The target is a 4Fe-4S Wbl-type domain-containing protein from Cryptosporangium, and the sequence used here may be one domain of it. Its binding site is largely helical, with loops contributing at the edges. The binder is a nanobody (VHH) of 113 residues.

Target sequence: MTYSGYSRKQPPPIDPPPQARVRTYWRGCVQLWQAHQPDANGRCAACGRQGACPTLTAVDALLADALGKATD

Starting nanobody sequence: EVQLVESGGGVVQPGGSLRLSCVASRISFSHSAMAWYRQTPGNQRDWLATILHDGTTFYADSVKGRFTVSRDNAKNTVYLQMNSLRPEDTALYYCRDVVRGYWGQGTLVTVSS

Residues are numbered sequentially along each chain, not by an antibody numbering scheme. All structures here are predicted, and every statement about binding is computed from those models rather than measured.

In the starting model, the nanobody's H31 in CDR1 and H53 in CDR2 rest against target P54, and H53 also meets target T55. CDR2 residues T50 and F58 touch target L62 and the Y25/C29 pair, respectively. CDR3 reaches target Y3, A58, A61, L62, D65 and T71. The framework takes part too, with W47 against target V22 and Y25, and Y37 hydrogen bonded to target D65. Each variant makes a replacement in the nanobody and is compared with the template, the best design so far.

R96->S, in CDR3, lowers predicted affinity. In the template, the arginine forms a salt bridge with target D65 and a hydrogen bond to target T71, whereas the serine variant cannot be placed on the target with confidence. Serine is short and uncharged, so the loss of reach and charge pairing is the likely cause.

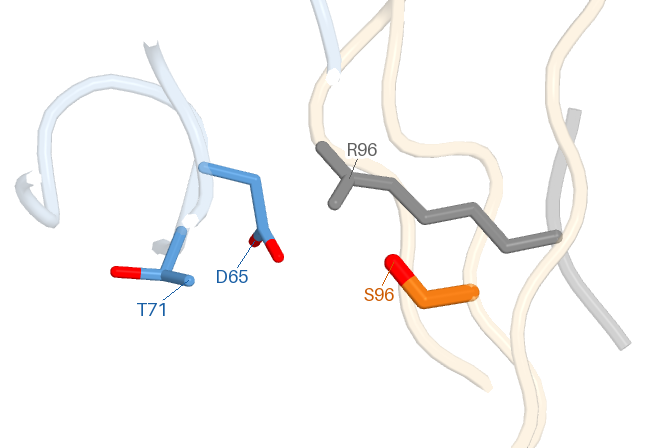
R96->S beside target D65 and T71, with the old side chain gray, the new one orange and target residues blue, as in all the close-ups. Throughout, dashed lines are the polar contacts of just the one model drawn; some don't hold up in repeat predictions, and the text doesn't count them.

Predicted affinity is lower with V99->F, also in CDR3. The valine lies against target A58, and its backbone hydrogen bonds to target Y3. No reliable binding mode emerges for the variant. Phenylalanine has the same backbone groups, but its ring may be too large to fit without shifting the loop.

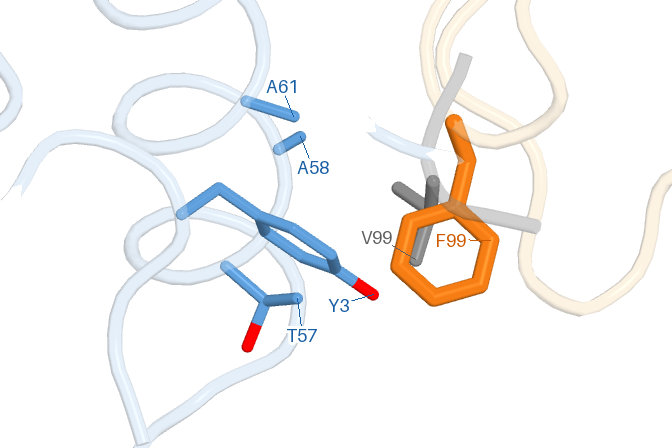
V99->F with target Y3, T57, A58 and A61.

The CDR2 replacement H53->M gives lower predicted affinity. Histidine both rests against target P54 and T55 and hydrogen bonds to T55. Methionine offers a flexible, nonpolar surface but is a poor hydrogen bonding partner, which may be why the modelled complex becomes uncertain.

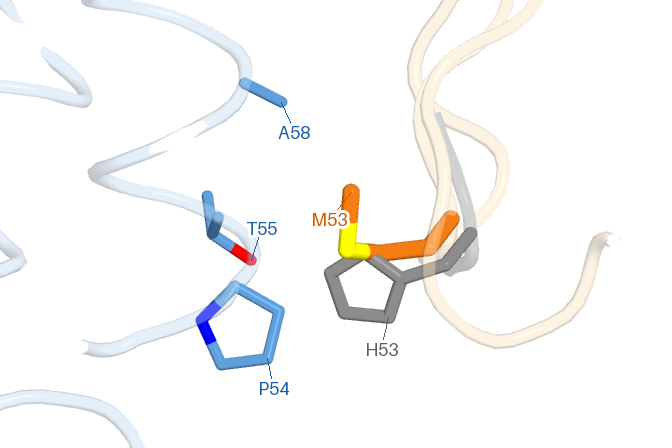
H53->M near target P54, T55 and A58.

With F58->H, further along CDR2, predicted affinity falls. The template's phenyl ring sits against target Y25 and C29, while the variant has no dependable pose. Histidine is aromatic but smaller and more polar, and probably covers this hydrophobic patch less well.

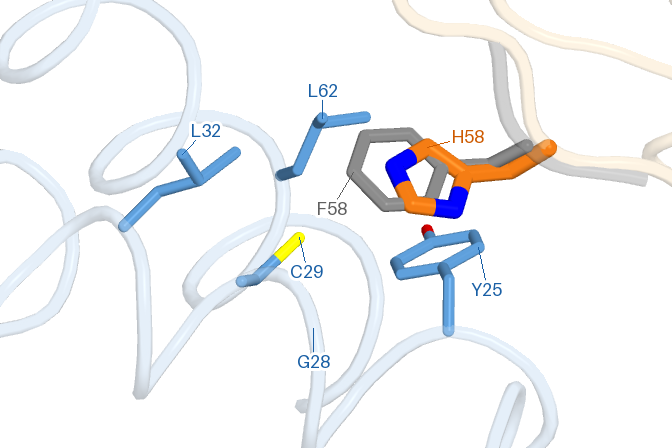
F58->H among target Y25, G28, C29, L32 and L62.

L52->V in CDR2 has lower predicted affinity than the template. The leucine only grazes target L32, A58, V59 and L62, yet shortening it leaves the binding mode unresolved. Such light contacts do not fully explain the result. Leucine's shape may help fill the space between the proteins or support its own loop.

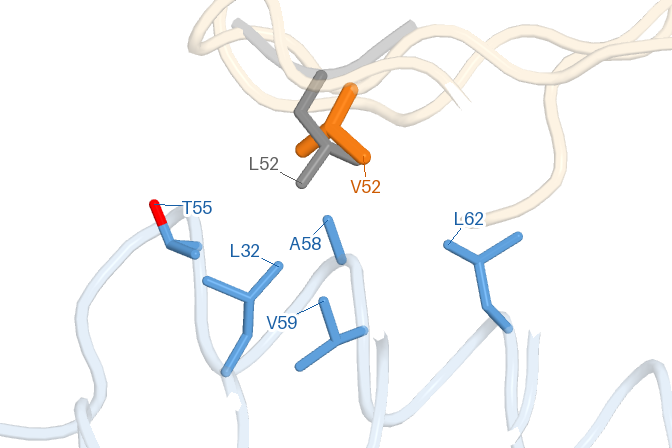
L52->V facing target L32, T55, A58, V59 and L62.

L52->Y makes predicted affinity far lower. The leucine's glancing contacts give way to a complex that cannot be modelled with confidence. A rigid ring with a polar tip plausibly crowds these nonpolar target residues. Taken with valine, this suggests that position 52 needs a close match in size and shape.

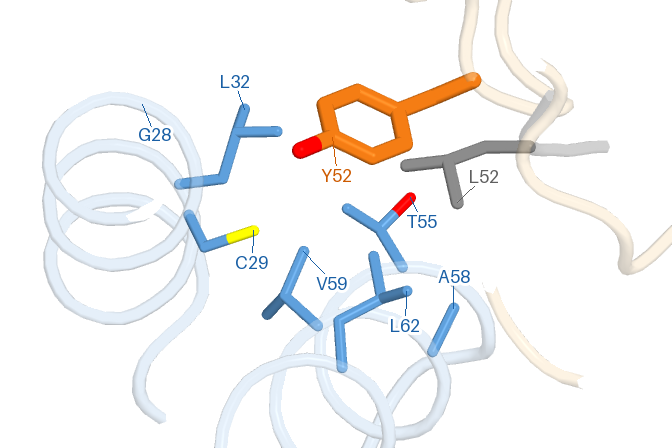
L52->Y with target G28, C29, L32, T55, A58, V59 and L62.

For H53->W, predicted affinity is lower. Tryptophan retains a ring NH that could donate a hydrogen bond, but the variant shows no trustworthy counterpart to histidine's contacts with target P54 and T55. The larger ring probably cannot present its donor in the same place.

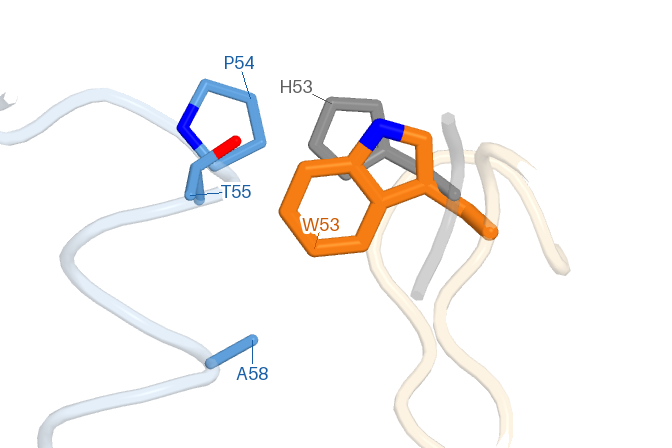
H53->W next to target P54, T55 and A58.

F58->N reduces predicted affinity. A short polar amide takes the place of the ring that lies against target Y25 and C29, and the nanobody's position becomes uncertain. As with histidine, a loss of nonpolar surface is a reasonable explanation.

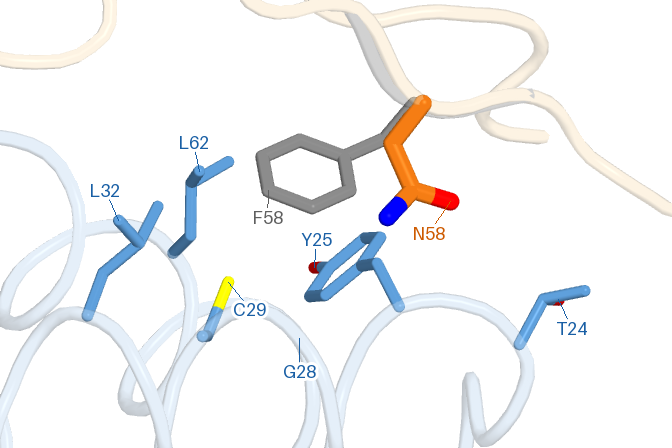
F58->N, laid onto the template's pose, with target T24, Y25, G28, C29, L32 and L62.

Proline at the same position, F58->P, yields lower predicted affinity. The model gives no firm arrangement to replace the contacts with target Y25 and C29. Although nonpolar, proline has little reach, and it restricts the backbone and removes its NH, any of which could matter here.

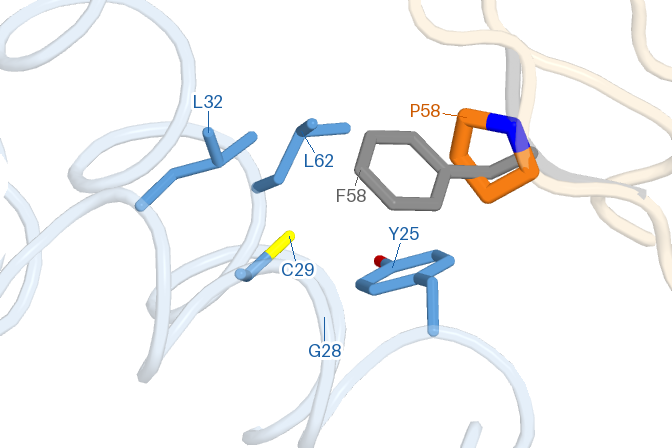
F58->P, superimposed on the template's pose, with target Y25, G28, C29, L32 and L62.

In CDR1, A33->Y lowers predicted affinity. The alanine just brushes target A58, and the tyrosine variant does not settle into a credible complex. A light contact need not mean spare room: a methyl group may fit close to the helix where a phenol ring cannot.

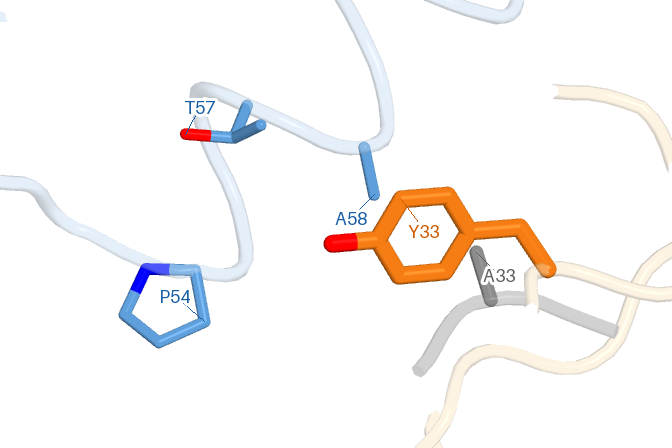
A33->Y beside target P54, T57 and A58.

Predicted affinity drops with V98->W in CDR3. Valine nestles against target A61 and L62, whereas the placement of the tryptophan variant is unreliable. Both side chains are hydrophobic, so shape is the likelier problem, with the broad indole perhaps holding the loop away from the helix.

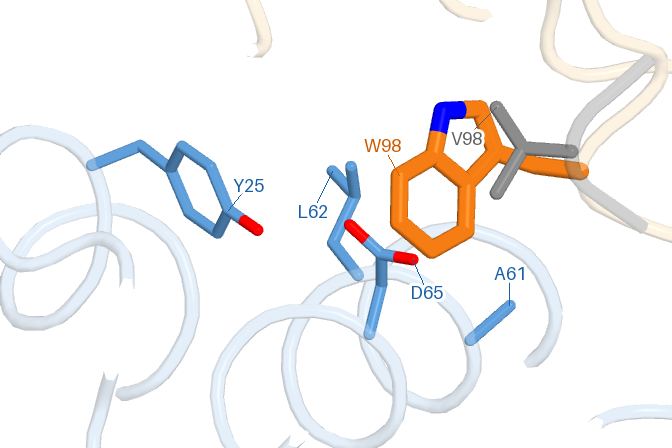
V98->W with target Y25, A61, L62 and D65.

The CDR2 variant T56->E is lower in predicted affinity. The threonine has no consistent contact with the target and the variant has no well-defined pose, so contacts do not explain this outcome. An unfavorable charge near target L32 or a change in the loop's conformation is possible, but neither is established.

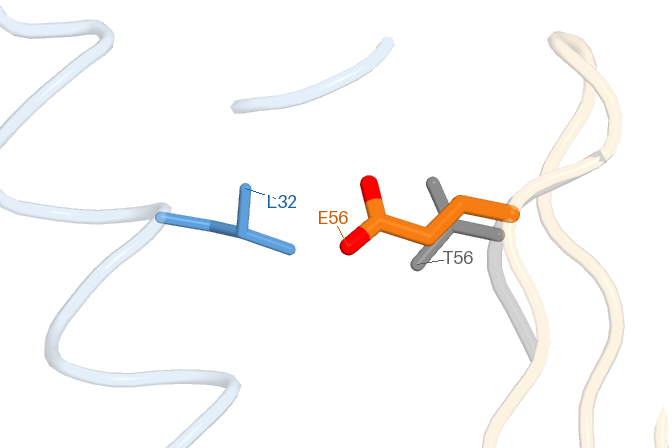
T56->E and target L32.

H53->F leads to lower predicted affinity. Phenylalanine keeps a flat ring that might lie against target P54, but it cannot hydrogen bond to target T55, and the predicted complex is again doubtful. Together with methionine and tryptophan, it suggests that this position depends on histidine's combination of compact size and polar ring atoms.

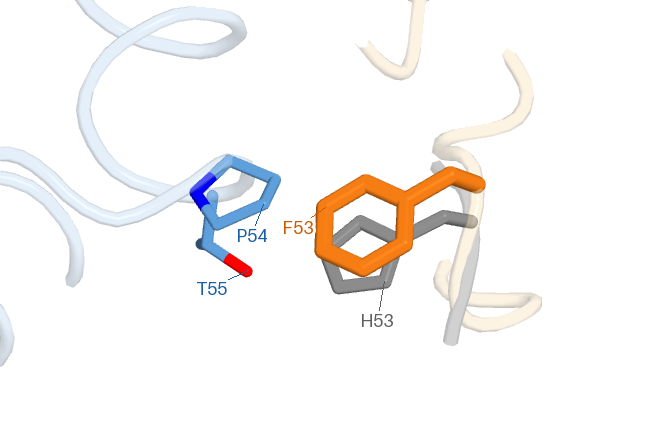
H53->F near target P54 and T55.

With F58->Q, predicted affinity is lower. Glutamine reaches farther than asparagine, yet no convincing pose restores the phenyl ring's contacts with target Y25 and C29. Extra length apparently does not make a polar amide suitable for this patch.

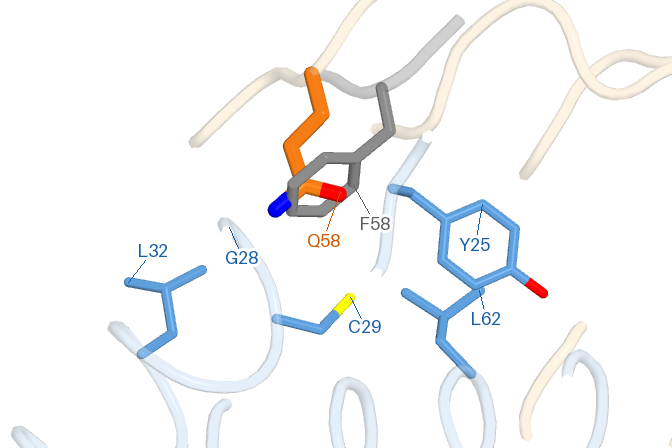
F58->Q facing target Y25, G28, C29, L32 and L62.

R96->V brings predicted affinity down. Valine can form neither the salt bridge to target D65 nor the side-chain hydrogen bond to target T71, and the variant's binding mode is unclear. Since a small polar residue and a small nonpolar one both fare worse, arginine's long, charged side chain is probably what counts.

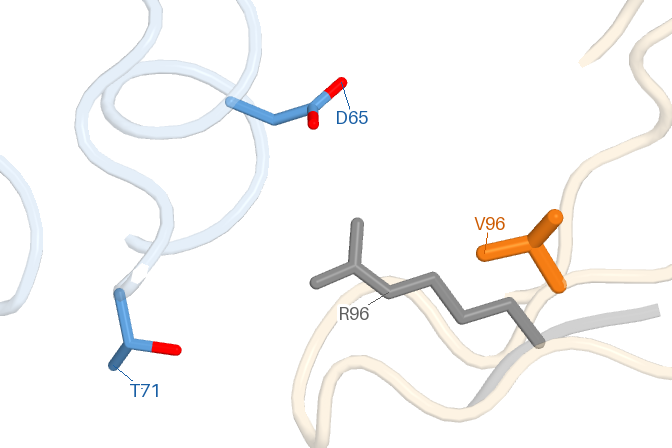
R96->V with target D65 and T71.

F58->K results in lower predicted affinity. Lysine has a hydrocarbon stem, but it is narrow, flexible and charged at the tip. It is likely a poor substitute for a flat ring against target Y25 and C29, and the variant cannot be positioned reliably.

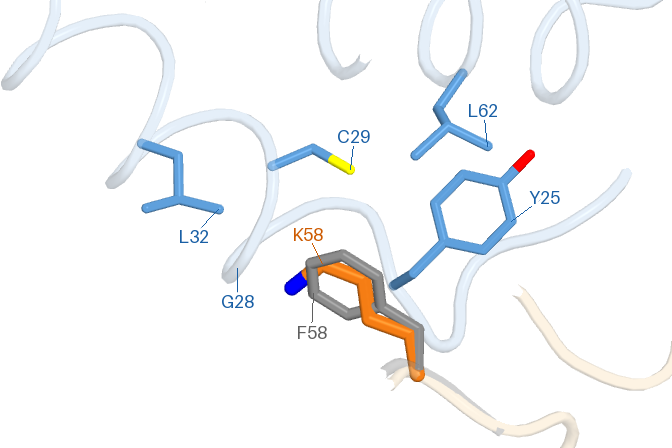
F58->K, overlaid on the template's pose, with target Y25, G28, C29, L32 and L62.

For V98->I, predicted affinity is lower. Isoleucine adds just one carbon to the valine that meets target A61 and L62, yet confidence in the pose is lost. Alongside the tryptophan result, this points to a tight fit with little tolerance for added bulk. No replacement so far is retained, and the starting design remains the template.

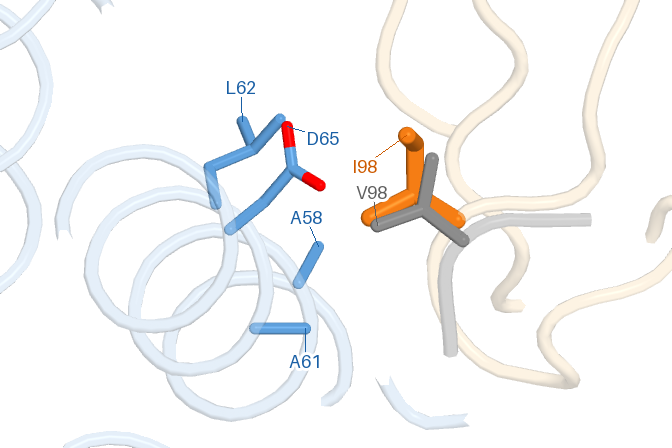
V98->I beside target A58, A61, L62 and D65.

F58->Y makes predicted affinity far higher. Tyrosine lies against target Y25 and C29 just as phenylalanine does. It preserves the six-membered aromatic ring that histidine, asparagine, proline, glutamine and lysine all lack, supporting the inference that this patch needs such a ring. The contacts do not explain the large gain over phenylalanine, however, as no hydrogen bond from the new hydroxyl to the target is identified. This variant becomes the template.

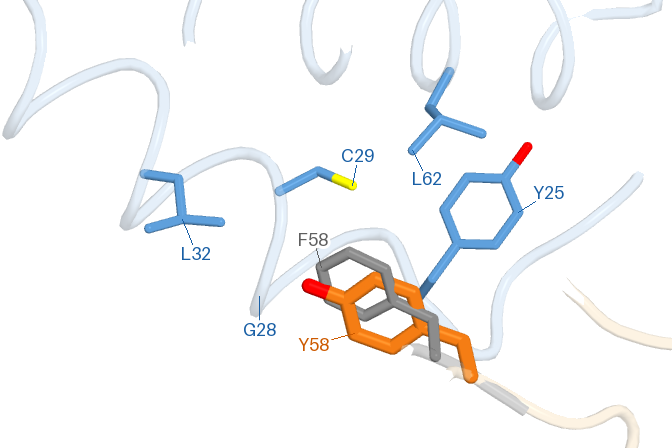
F58->Y among target Y25, G28, C29, L32 and L62.

D54->I, made in CDR2 of the template carrying Y58, raises predicted affinity. The aspartate has no persistent target contact, whereas isoleucine rests against target L32. The nanobody's Y58 also gains contact with target G28. Exchanging a charged group for a branched hydrocarbon beside a leucine plausibly extends the hydrophobic interface, and may help seat the loop. This replacement is carried forward as well.

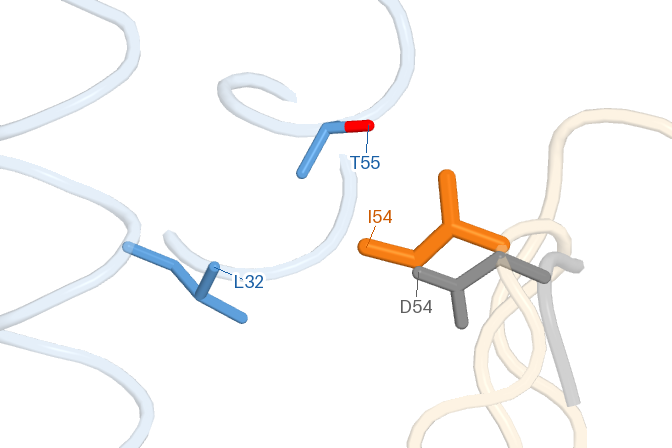
D54->I with target L32 and T55.

The best design overall combines F58->Y and D54->I. Its predicted affinity is far higher than that of the starting nanobody, and its interface is modelled with confidence.

Final nanobody sequence: EVQLVESGGGVVQPGGSLRLSCVASRISFSHSAMAWYRQTPGNQRDWLATILHIGTTYYADSVKGRFTVSRDNAKNTVYLQMNSLRPEDTALYYCRDVVRGYWGQGTLVTVSS

Some unchanged residues also sit differently in the final model. The nanobody's A33 now rests against target L62, and its W47 meets target T24 as well as V22 and Y25. R96 keeps its salt bridge to target D65, but the hydrogen bonds from R96 to target T71 and from Y37 to target D65 are no longer seen.

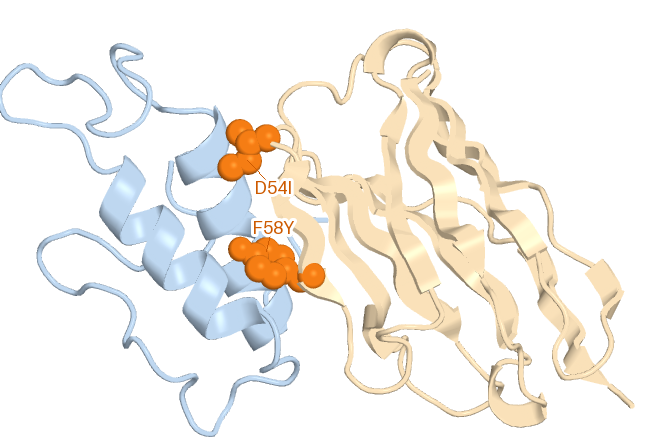
The whole final complex, with the target pale blue, the nanobody pale orange and the side chains that differ from the start shown as orange spheres.

Against this target, the predictions favor close-fitting hydrophobic side chains along the helices, supported by well-placed polar interactions. In CDR2, they favor an aromatic ring at 58, tyrosine above phenylalanine, against target Y25, G28 and C29, and isoleucine over aspartate at 54, against target L32. Histidine at 53 suits target P54 and T55, and arginine at 96 supplies the positive charge for target D65. Compact residues are preferred along the target's A58, A61 and L62 surface, namely the nanobody's A33, V98 and V99, with leucine at 52. The nanobody's H31, W47 and T50 also contribute contacts, although alternatives to them are untested.

The predictions disfavor added bulk at 33, 98 and 99, a shorter or an aromatic side chain at 52, and larger or nonpolar substitutes for histidine at 53. They also argue against small neutral residues at 96, glutamate at 56, and any replacement at 58 that gives up the six-membered ring.